# Substitutions in a nanobody designed against a RecA-dependent nuclease

The target was the protein known as recombination enhancement, RecA-dependent nuclease.

Target sequence: MRRPTHNEYGIQLDRNGYAPSIMPIDGFKCYKCQQWKPTERHEIFFGSGSKYNGRRDKSKQYGLWVPLCADCHRNAPDAVHNCAATRLWLEQDGQRHAMAYYHWTVADFRSRFYKNYLDITED

Starting nanobody, numbered sequentially along the chain: QVQLQESGGGLVQAGGSLRLSCAASGQTLSNYDVGWFRQAPGKEREFVALIRSRNGKTYYADSVQGRFTISRDNAETTVYLQMNSLKPEDTAVYYCAALRRDSGYEEGNLGYWGQGTQVTVSS

Predicted complex (target, then binder):
């Protein structure tokens, strides 16, 4: 099956599967530490799963990514990849923005990302 | 794809001035936010200055505020960093980076980066 060129809302994806980010980002500013630094794209929702229907691919397709500097992404003890609390904070932030931007309920979010990261109920 | 080339580096005495240039091959930088970053040996690359494409607003690191000025030429093909009152601690390789505000990004680091130009400030 070929890589999709658009997401379900008709937004064009780049050659690596990314929609424009819906997060309040500034591409040269790290989303976590808020300092101007060289940054990398970080998919907010990632982990084990199907390559084509996994959290990472959907995070890209719905614009749920943020720029992070190397320290906040991978190197510091509190980096997203090194610290469960940091990862959860960003996942919760991402879910809130996704639900607001796309007008999703918790059920809508869970159907796409297979988990609810917020302490709110599904209706 | 954008290829950036820095120029204007060199050896200068403390208190002196240099002007760095950043140009893209065969195209303008008018739709790009452009930043200067620098890296001293053994240190991480740090932010120096940024000029926005949309409104031309500029930002500076505290360590260079009042001494450095980022600007675009009238044709918007080149971005400059005017460095005045140079100090030995300004010694570094200076990199320009460009990020298009309305398009996707390369996998890995965000934006396009030049290969750098050495600035050495002698005491």
């Amino acid at each position: 099956m070929r890589r999709p060129t658009h997401n379900e809302y008709g937004i064009q994806l780049d050659r690596n599967g990314y929609a424009p980010s819906i997060m309040p980002i500034d591409g040269f500013k790290c989303y976590k530490c808020q300092q101007w630094k060289p940054t990398e794209r970080h998919e907010i929702f990632f982990g084990s799963g199907s390559k084509y229907n996994g959290r990472r691919d959907k995070s890209k397709q719905y614009g749920l990514w943020v720029p992070l500097c190397a320290d906040c992404h991978r190197n510091a003890p509190d980096a997203v990849h090194n610290c469960a609390a940091t990862r959860l904070w960003l996942e919760q932030d991402g879910q809130r923005h996704a639900m607001a931007y796309y007008h999703w309920t918790v059920a809508d979010f869970r159907s796409r990302f297979y988990k609810n990261y917020l302490d709110i109920t599904e209706d | 794809q954008v290829q950036l080339q820095e120029s204007g580096g060199g050896l200068v005495q403390a208190g002196g001035s240099l002007r760095l240039s950043c140009a893209a091959s065969g195209q303008t930088l008018s739709n790009y936010d452009v930043g200067w970053f620098r890296q001293a040996p053994g240190k991480e690359r740090e932010f120096v200055a940024l000029i926005r494409s949309r409104n031309g607003k500029t930002y500076y690191a505290d360590s260079v505020q009042g001494r450095f000025t980022i600007s675009r030429d009238n044709a918007e093909t080149t971005v400059y960093l005017q460095m005045n009152s140079l100090k030995p601690e300004d010694t570094a390789v200076y990199y320009c980076a460009a990020l298009r505000r309305d398009s996707g990004y390369e996998e890995g680091n965000l934006g396009y980066w030049g290969q750098g130009t050495q600035v050495t400030v002698s005491s």

All structures and outcomes here come from computational prediction, and no affinity was measured.

Trial 1. Changing G to M at position 108, in CDR3, left the ranking about the same. The glycine had only grazed target T39, E40 and R41. The methionine formed a backbone-to-backbone hydrogen bond with R41, and the backbone of neighboring binder E107 also bonded to that residue. These bonds brought no evident benefit, and the starting design remained the baseline.

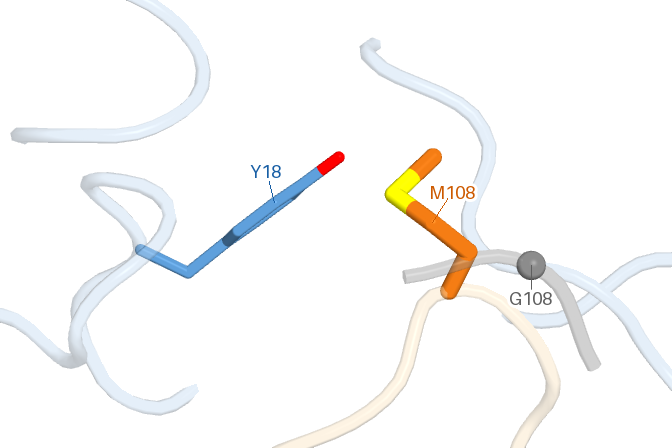
G to M at binder position 108 near target Y18, with the old side chain in gray, the new one in orange and the target in blue. Throughout, dashed lines are the polar contacts of just the one model drawn; a bond that most other predictions lack is treated as absent in the text.

Trial 2. The substitution L to W at position 110, in CDR3, was predicted to destabilize the complex greatly. The leucine had packed against target T39, E40, R41, W65 and P67 while sharing a backbone hydrogen bond with T39. The tryptophan variant could not be placed reliably on the target. A large, rigid double ring was probably too much for such a closely surrounded site, and the leucine stayed.

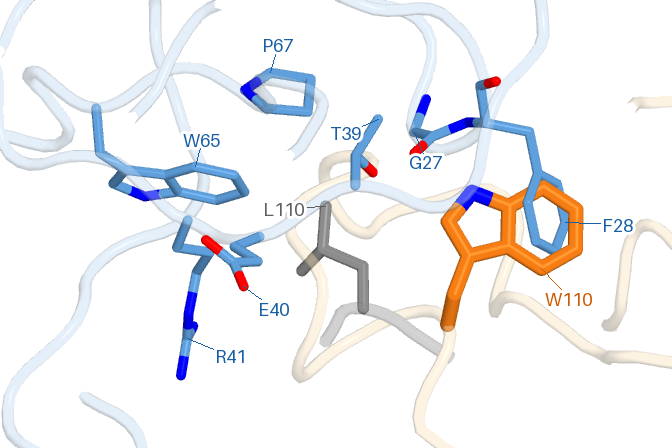
L to W at position 110, laid onto the earlier pose, with target G27, F28, T39, E40, R41, W65 and P67.

Trial 3. With L to N at position 99, also in CDR3, the design ranked lower and was set aside. The leucine had rested against target G27 and F28, whereas the asparagine variant had no dependable binding pose. Lost packing may have contributed, but without a trustworthy structure the cause remained uncertain.

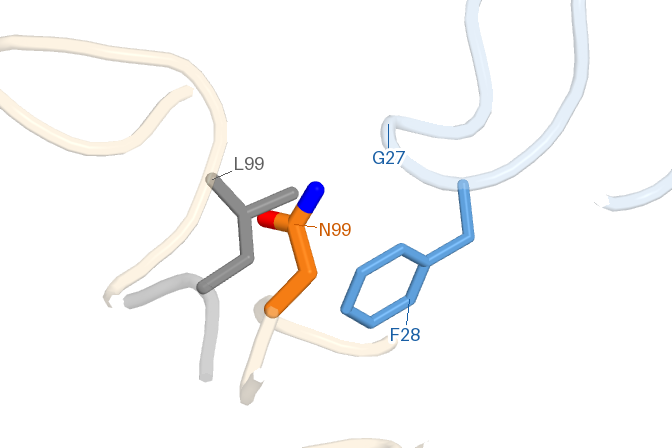
L to N at position 99, beside target G27 and F28.

Trial 4. Substituting N to D at position 109 in CDR3 sent the design far down the ranking. The asparagine had made only glancing contact with target T39 and E40, yet the variant's placement became unreliable. Aspartate has nearly the same shape but carries a negative charge, so repulsion from target E40 was a plausible cause. The baseline was unchanged.

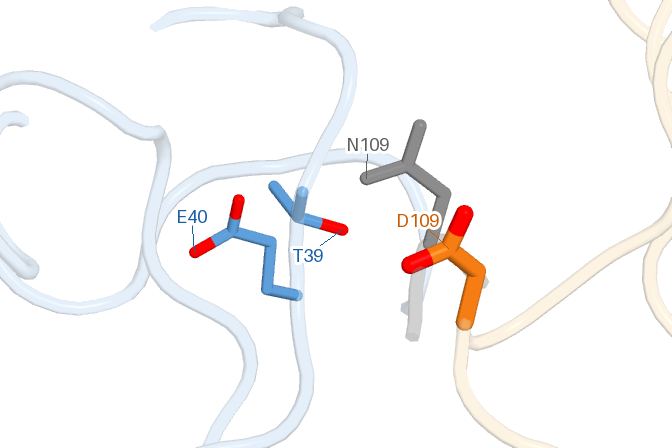
N to D at position 109, beside target T39 and E40.

Trial 5. The change R to F at position 52, in CDR2, was predicted to be strongly destabilizing. The arginine had formed a salt bridge with target D26, and with phenylalanine no convincing pose emerged. An uncharged ring cannot pair with a carboxylate, which suggested that the positive charge mattered here. The substitution was dropped.

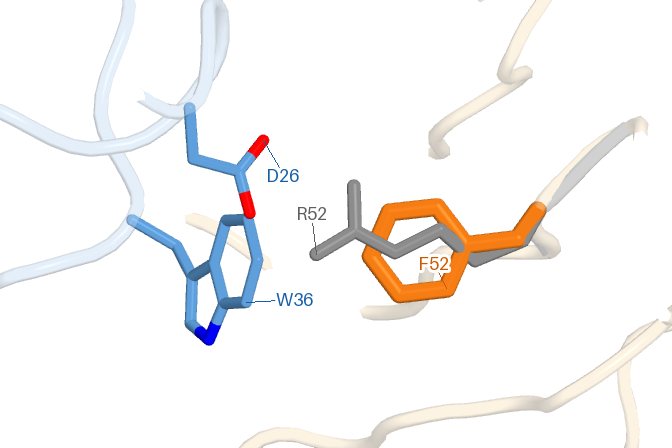
R to F at position 52, laid onto the earlier pose, with target D26 and W36.

Trial 6. With L to V at position 110, the design ranked much higher. Valine kept the backbone hydrogen bond with target T39 and the packing on T39 and E40, but gave up contact with R41, W65 and P67. The backbones of binder E107 and G108 gained hydrogen bonds to target R41, and binder D33 no longer sat close to the like charge of target D26. Similar bonds to R41 had not helped in trial 1, so they were unlikely to be the whole explanation. Read alongside the tryptophan result, this suggested that a smaller side chain let the loop settle more comfortably. The V110 design became the baseline.

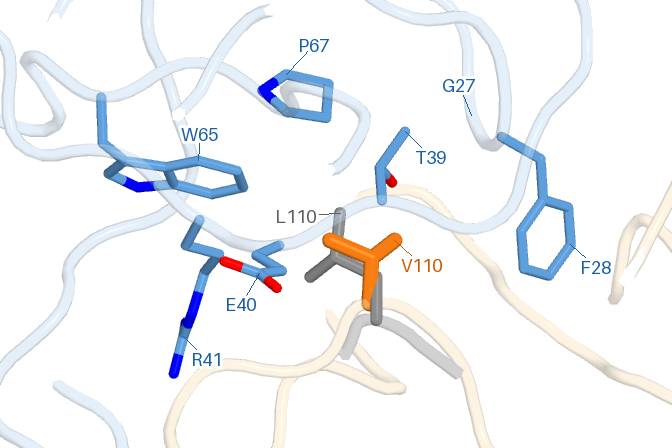
L to V at position 110, with target G27, F28, T39, E40, R41, W65 and P67.

Trial 7. Exchanging L to F at position 50, in CDR2, was predicted to destabilize the complex. In the baseline the leucine packed on target W36, and the phenylalanine reached G27 and F28 as well. Binder V110 also gained packing on target F28 and P67, and the backbone of binder Y105 bonded to target D14. These added contacts did not explain the decline, although the ring may have been an awkward fit. Leucine was retained.

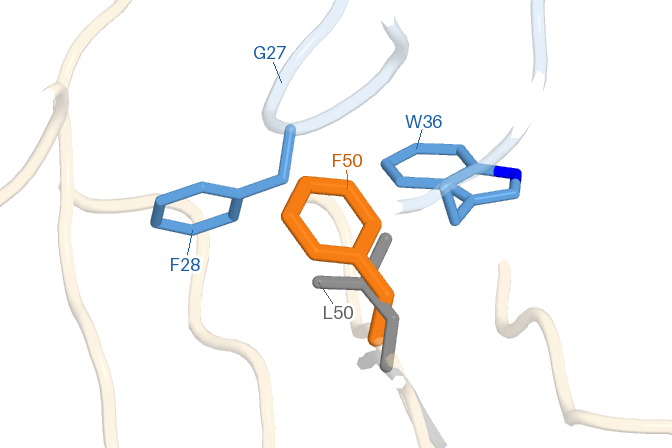
L to F at position 50, with target G27, F28 and W36.

Trial 8. The substitution L to D at position 99 was predicted to stabilize the complex. Aspartate still packed on target F28 but lost G27, which binder V110 now touched. Binder D33 again lay near the like-charged target D26. No new salt bridge appeared, and the contacts offered no clear reason for the gain. The similarly shaped asparagine had ranked lower, though in a design that still had L110, so charge or context could have made the difference. D99 joined V110 in the baseline.

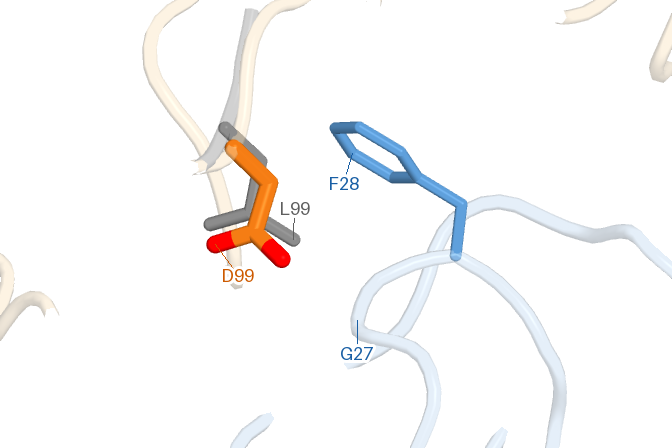
L to D at position 99, beside target G27 and F28.

Trial 9. After A to Y at position 97, at the base of CDR3, the design ranked far lower. The alanine had packed directly on target F28, and the tyrosine variant yielded no credible arrangement of the two proteins. A site where a methyl group already reached the target probably had no room for a phenol ring. Alanine stayed.

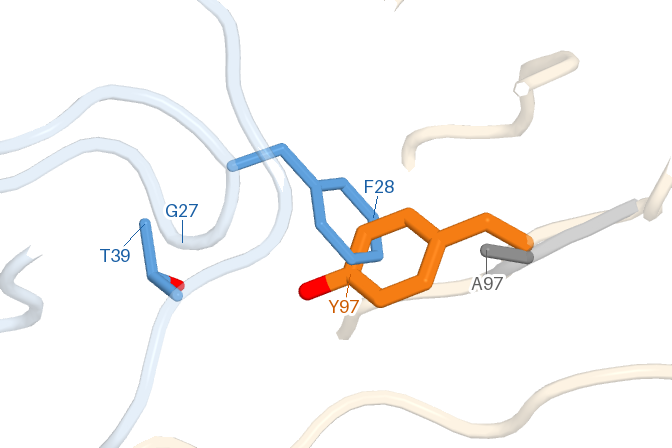
A to Y at position 97, laid onto the earlier pose, with target G27, F28 and T39.

Trial 10. Changing D to V at position 99 lowered the ranking. Valine packed on both target G27 and F28, as leucine once had, while aspartate packed only on F28. Restoring a hydrophobic side chain therefore did not help, even beside an aromatic residue. Aspartate was kept, though the contacts did not reveal its advantage.

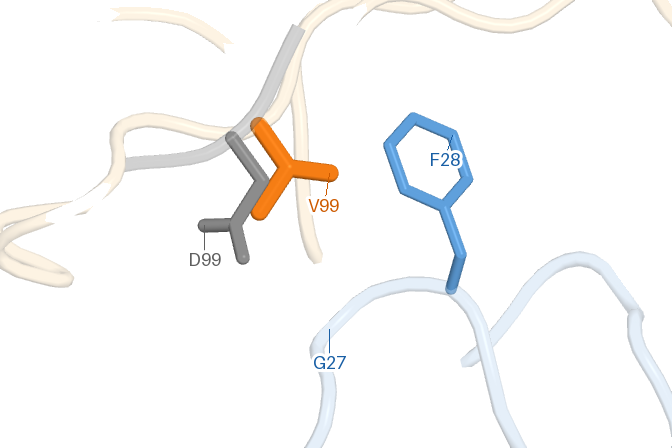
D to V at position 99, beside target G27 and F28.

Trial 11. The substitution D to N at position 102, in CDR3, made no appreciable difference to the ranking. Aspartate had just brushed target P20, and asparagine packed on P20 and W65. Neither the negative charge nor the added packing appeared to matter much, and the baseline stood.

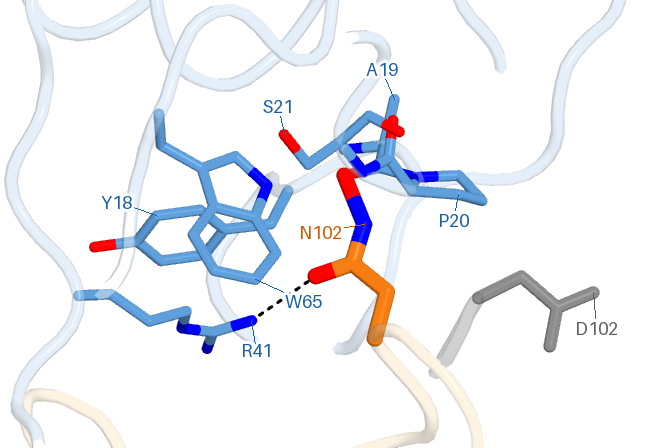
D to N at position 102, with the old binder laid onto the new pose, near target Y18, P20, R41 and W65.

Trial 12. Three substitutions, R to I at position 52, E to Y at position 107 and N to R at position 109, were together predicted to destabilize the complex severely. In the baseline, binder R52 paired with target D26, the backbone of binder E107 bonded to target R41, and binder N109 lightly touched target T39 and E40. The variant had no reliable pose. Removing the charge at position 52 echoed trial 5, but no single change could be blamed, and none was carried forward.

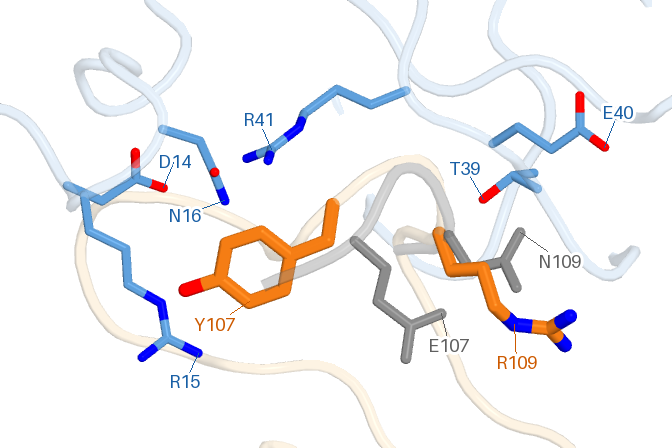
E to Y at position 107 and N to R at position 109, with target D14, R15, N16, T39, E40 and R41.

Trial 13. With A to E at position 98, in CDR3, the design ranked lower and was discarded. Both side chains made only marginal contact with target F28, so the contacts left the result unexplained. The longer, charged residue may have been harder to accommodate at the base of the loop.

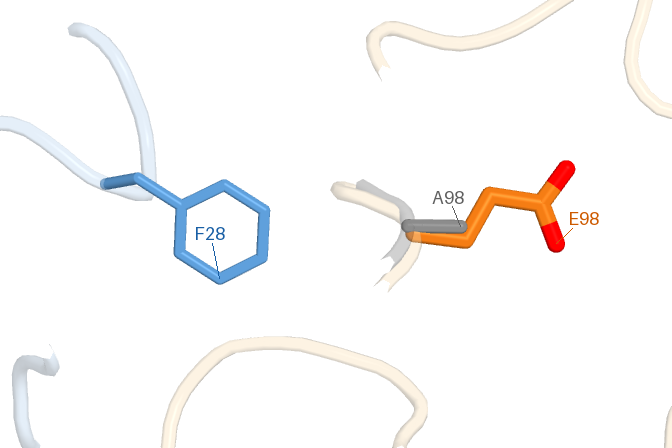
A to E at position 98, beside target F28.

Trial 14. A large destabilization was predicted for E to P at position 106, in CDR3. The glutamate had formed a salt bridge with target R15 and a hydrogen bond from its own backbone to target N16. Proline lost both and packed on target D14 instead, while binder W113 lost its packing on target F28. Proline has no charge or backbone NH and restricts the loop's shape, and any of these could have contributed. Glutamate remained.

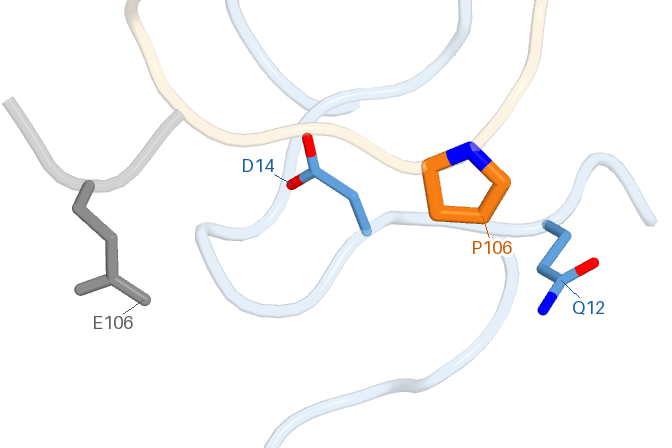
E to P at position 106, with the old binder laid onto the new pose, near target Q12 and D14.

Trial 15. Combining R to A at position 101, G to I at position 104 and G to S at position 108, all in CDR3, left the design ranked about level with the baseline. Position 101 lost its faint contact with target I25. Isoleucine packed on target D14, which glycine had only skimmed, and serine kept the backbone hydrogen bond with target R41. In the framework, binder F37 traded target K37 and P38 for W36, binder R45 also reached W36, and binder E44 met target Q35. Binder D33 was no longer close to target D26. Gains and losses may have cancelled, and the set was not adopted.

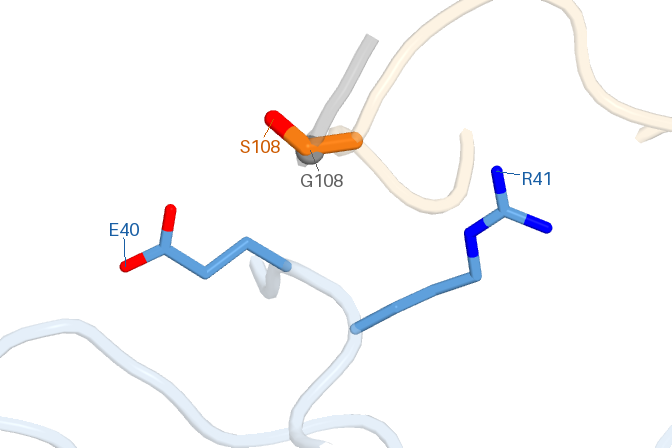
G to S at position 108, beside target E40 and R41.

Trial 16. The combination of R to K at position 52, G to L at position 104 and G to M at position 108 ranked higher. Lysine preserved the salt bridge with target D26, and methionine preserved the backbone hydrogen bond with target R41. Where glycine had scarcely reached target D14 and R41, leucine packed on Q12, D14 and P20. Binder R101 also gained hydrogen bonds to the backbone of target S21 and M23. The broader contact around CDR3 was a plausible source of the gain. M108 alone had been neutral in the starting design, but the individual contributions here could not be separated. All three substitutions entered the baseline.

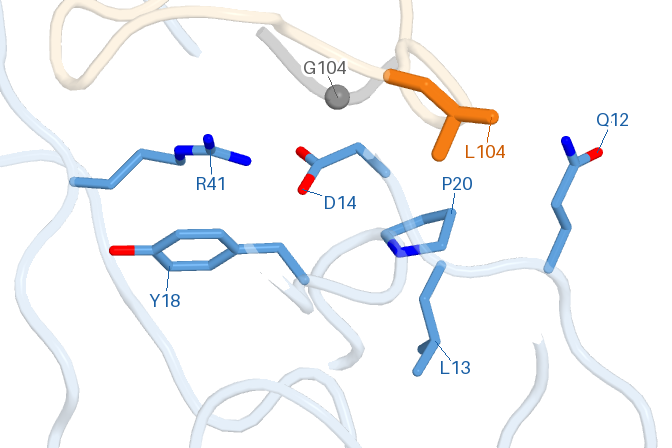
G to L at position 104, with target Q12, L13, D14, Y18, P20 and R41.

Trial 17. The change Y to D at position 105, in CDR3, was predicted to destabilize the complex. The tyrosine had packed on target R41 and W65, with its backbone bonded to target D14. Aspartate lost these contacts and made a backbone hydrogen bond to R41, but no salt bridge. Binder L104 also lost its packing on target P20. The broad aromatic side chain seemed to suit this site better than a short acid, and it was kept.

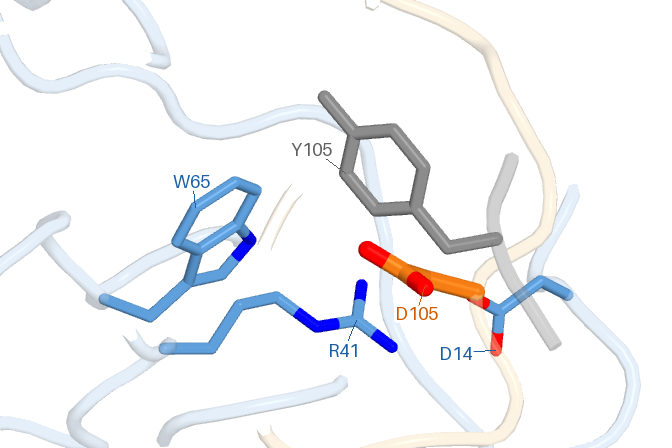
Y to D at position 105, with target D14, R41 and W65.

The best design was the one from trial 16, which carried K52, D99, L104, M108 and V110. It ranked far higher than the starting nanobody, and its interface was predicted with confidence.

Final sequence: QVQLQESGGGLVQAGGSLRLSCAASGQTLSNYDVGWFRQAPGKEREFVALIKSRNGKTYYADSVQGRFTISRDNAETTVYLQMNSLKPEDTAVYYCAADRRDSLYEEMNVGYWGQGTQVTVSS

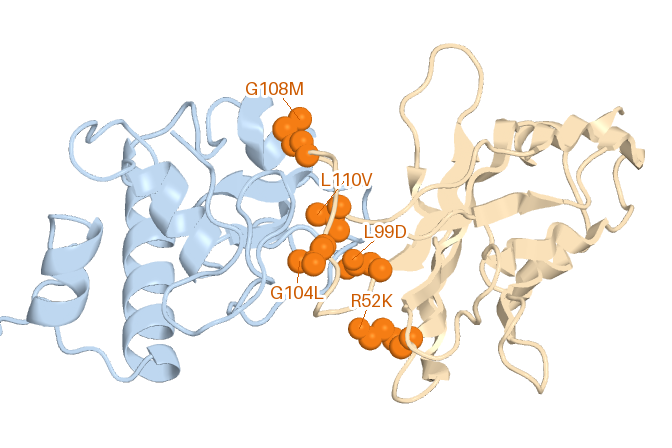
The whole final complex, with the target in pale blue, the binder in pale orange and the side chains that differ from the start as orange spheres.

For this target, the predictions favor a binder that covers target F28, W36 and P38 with the nanobody's F37, R45, F47, L50, Y59 and W113, of which only L50 was varied. They also favor a CDR3 whose backbone bonds to target T39 and R41. The preferred side chains are a compact valine at binder position 110, alanine at 97 and 98, and aspartate at 99. Tyrosine at 105 packs on target R41 and W65, and leucine at 104 reaches Q12, D14 and P20, although its benefit was seen only in combination. Two charge pairs appear worth preserving: lysine or arginine at binder position 52 with target D26, and glutamate at 106 with target R15. The predictions argue against bulky aromatics at binder positions 50, 97 and 110, uncharged replacements at 52, proline at 106, and acidic residues at 98, 105 and 109.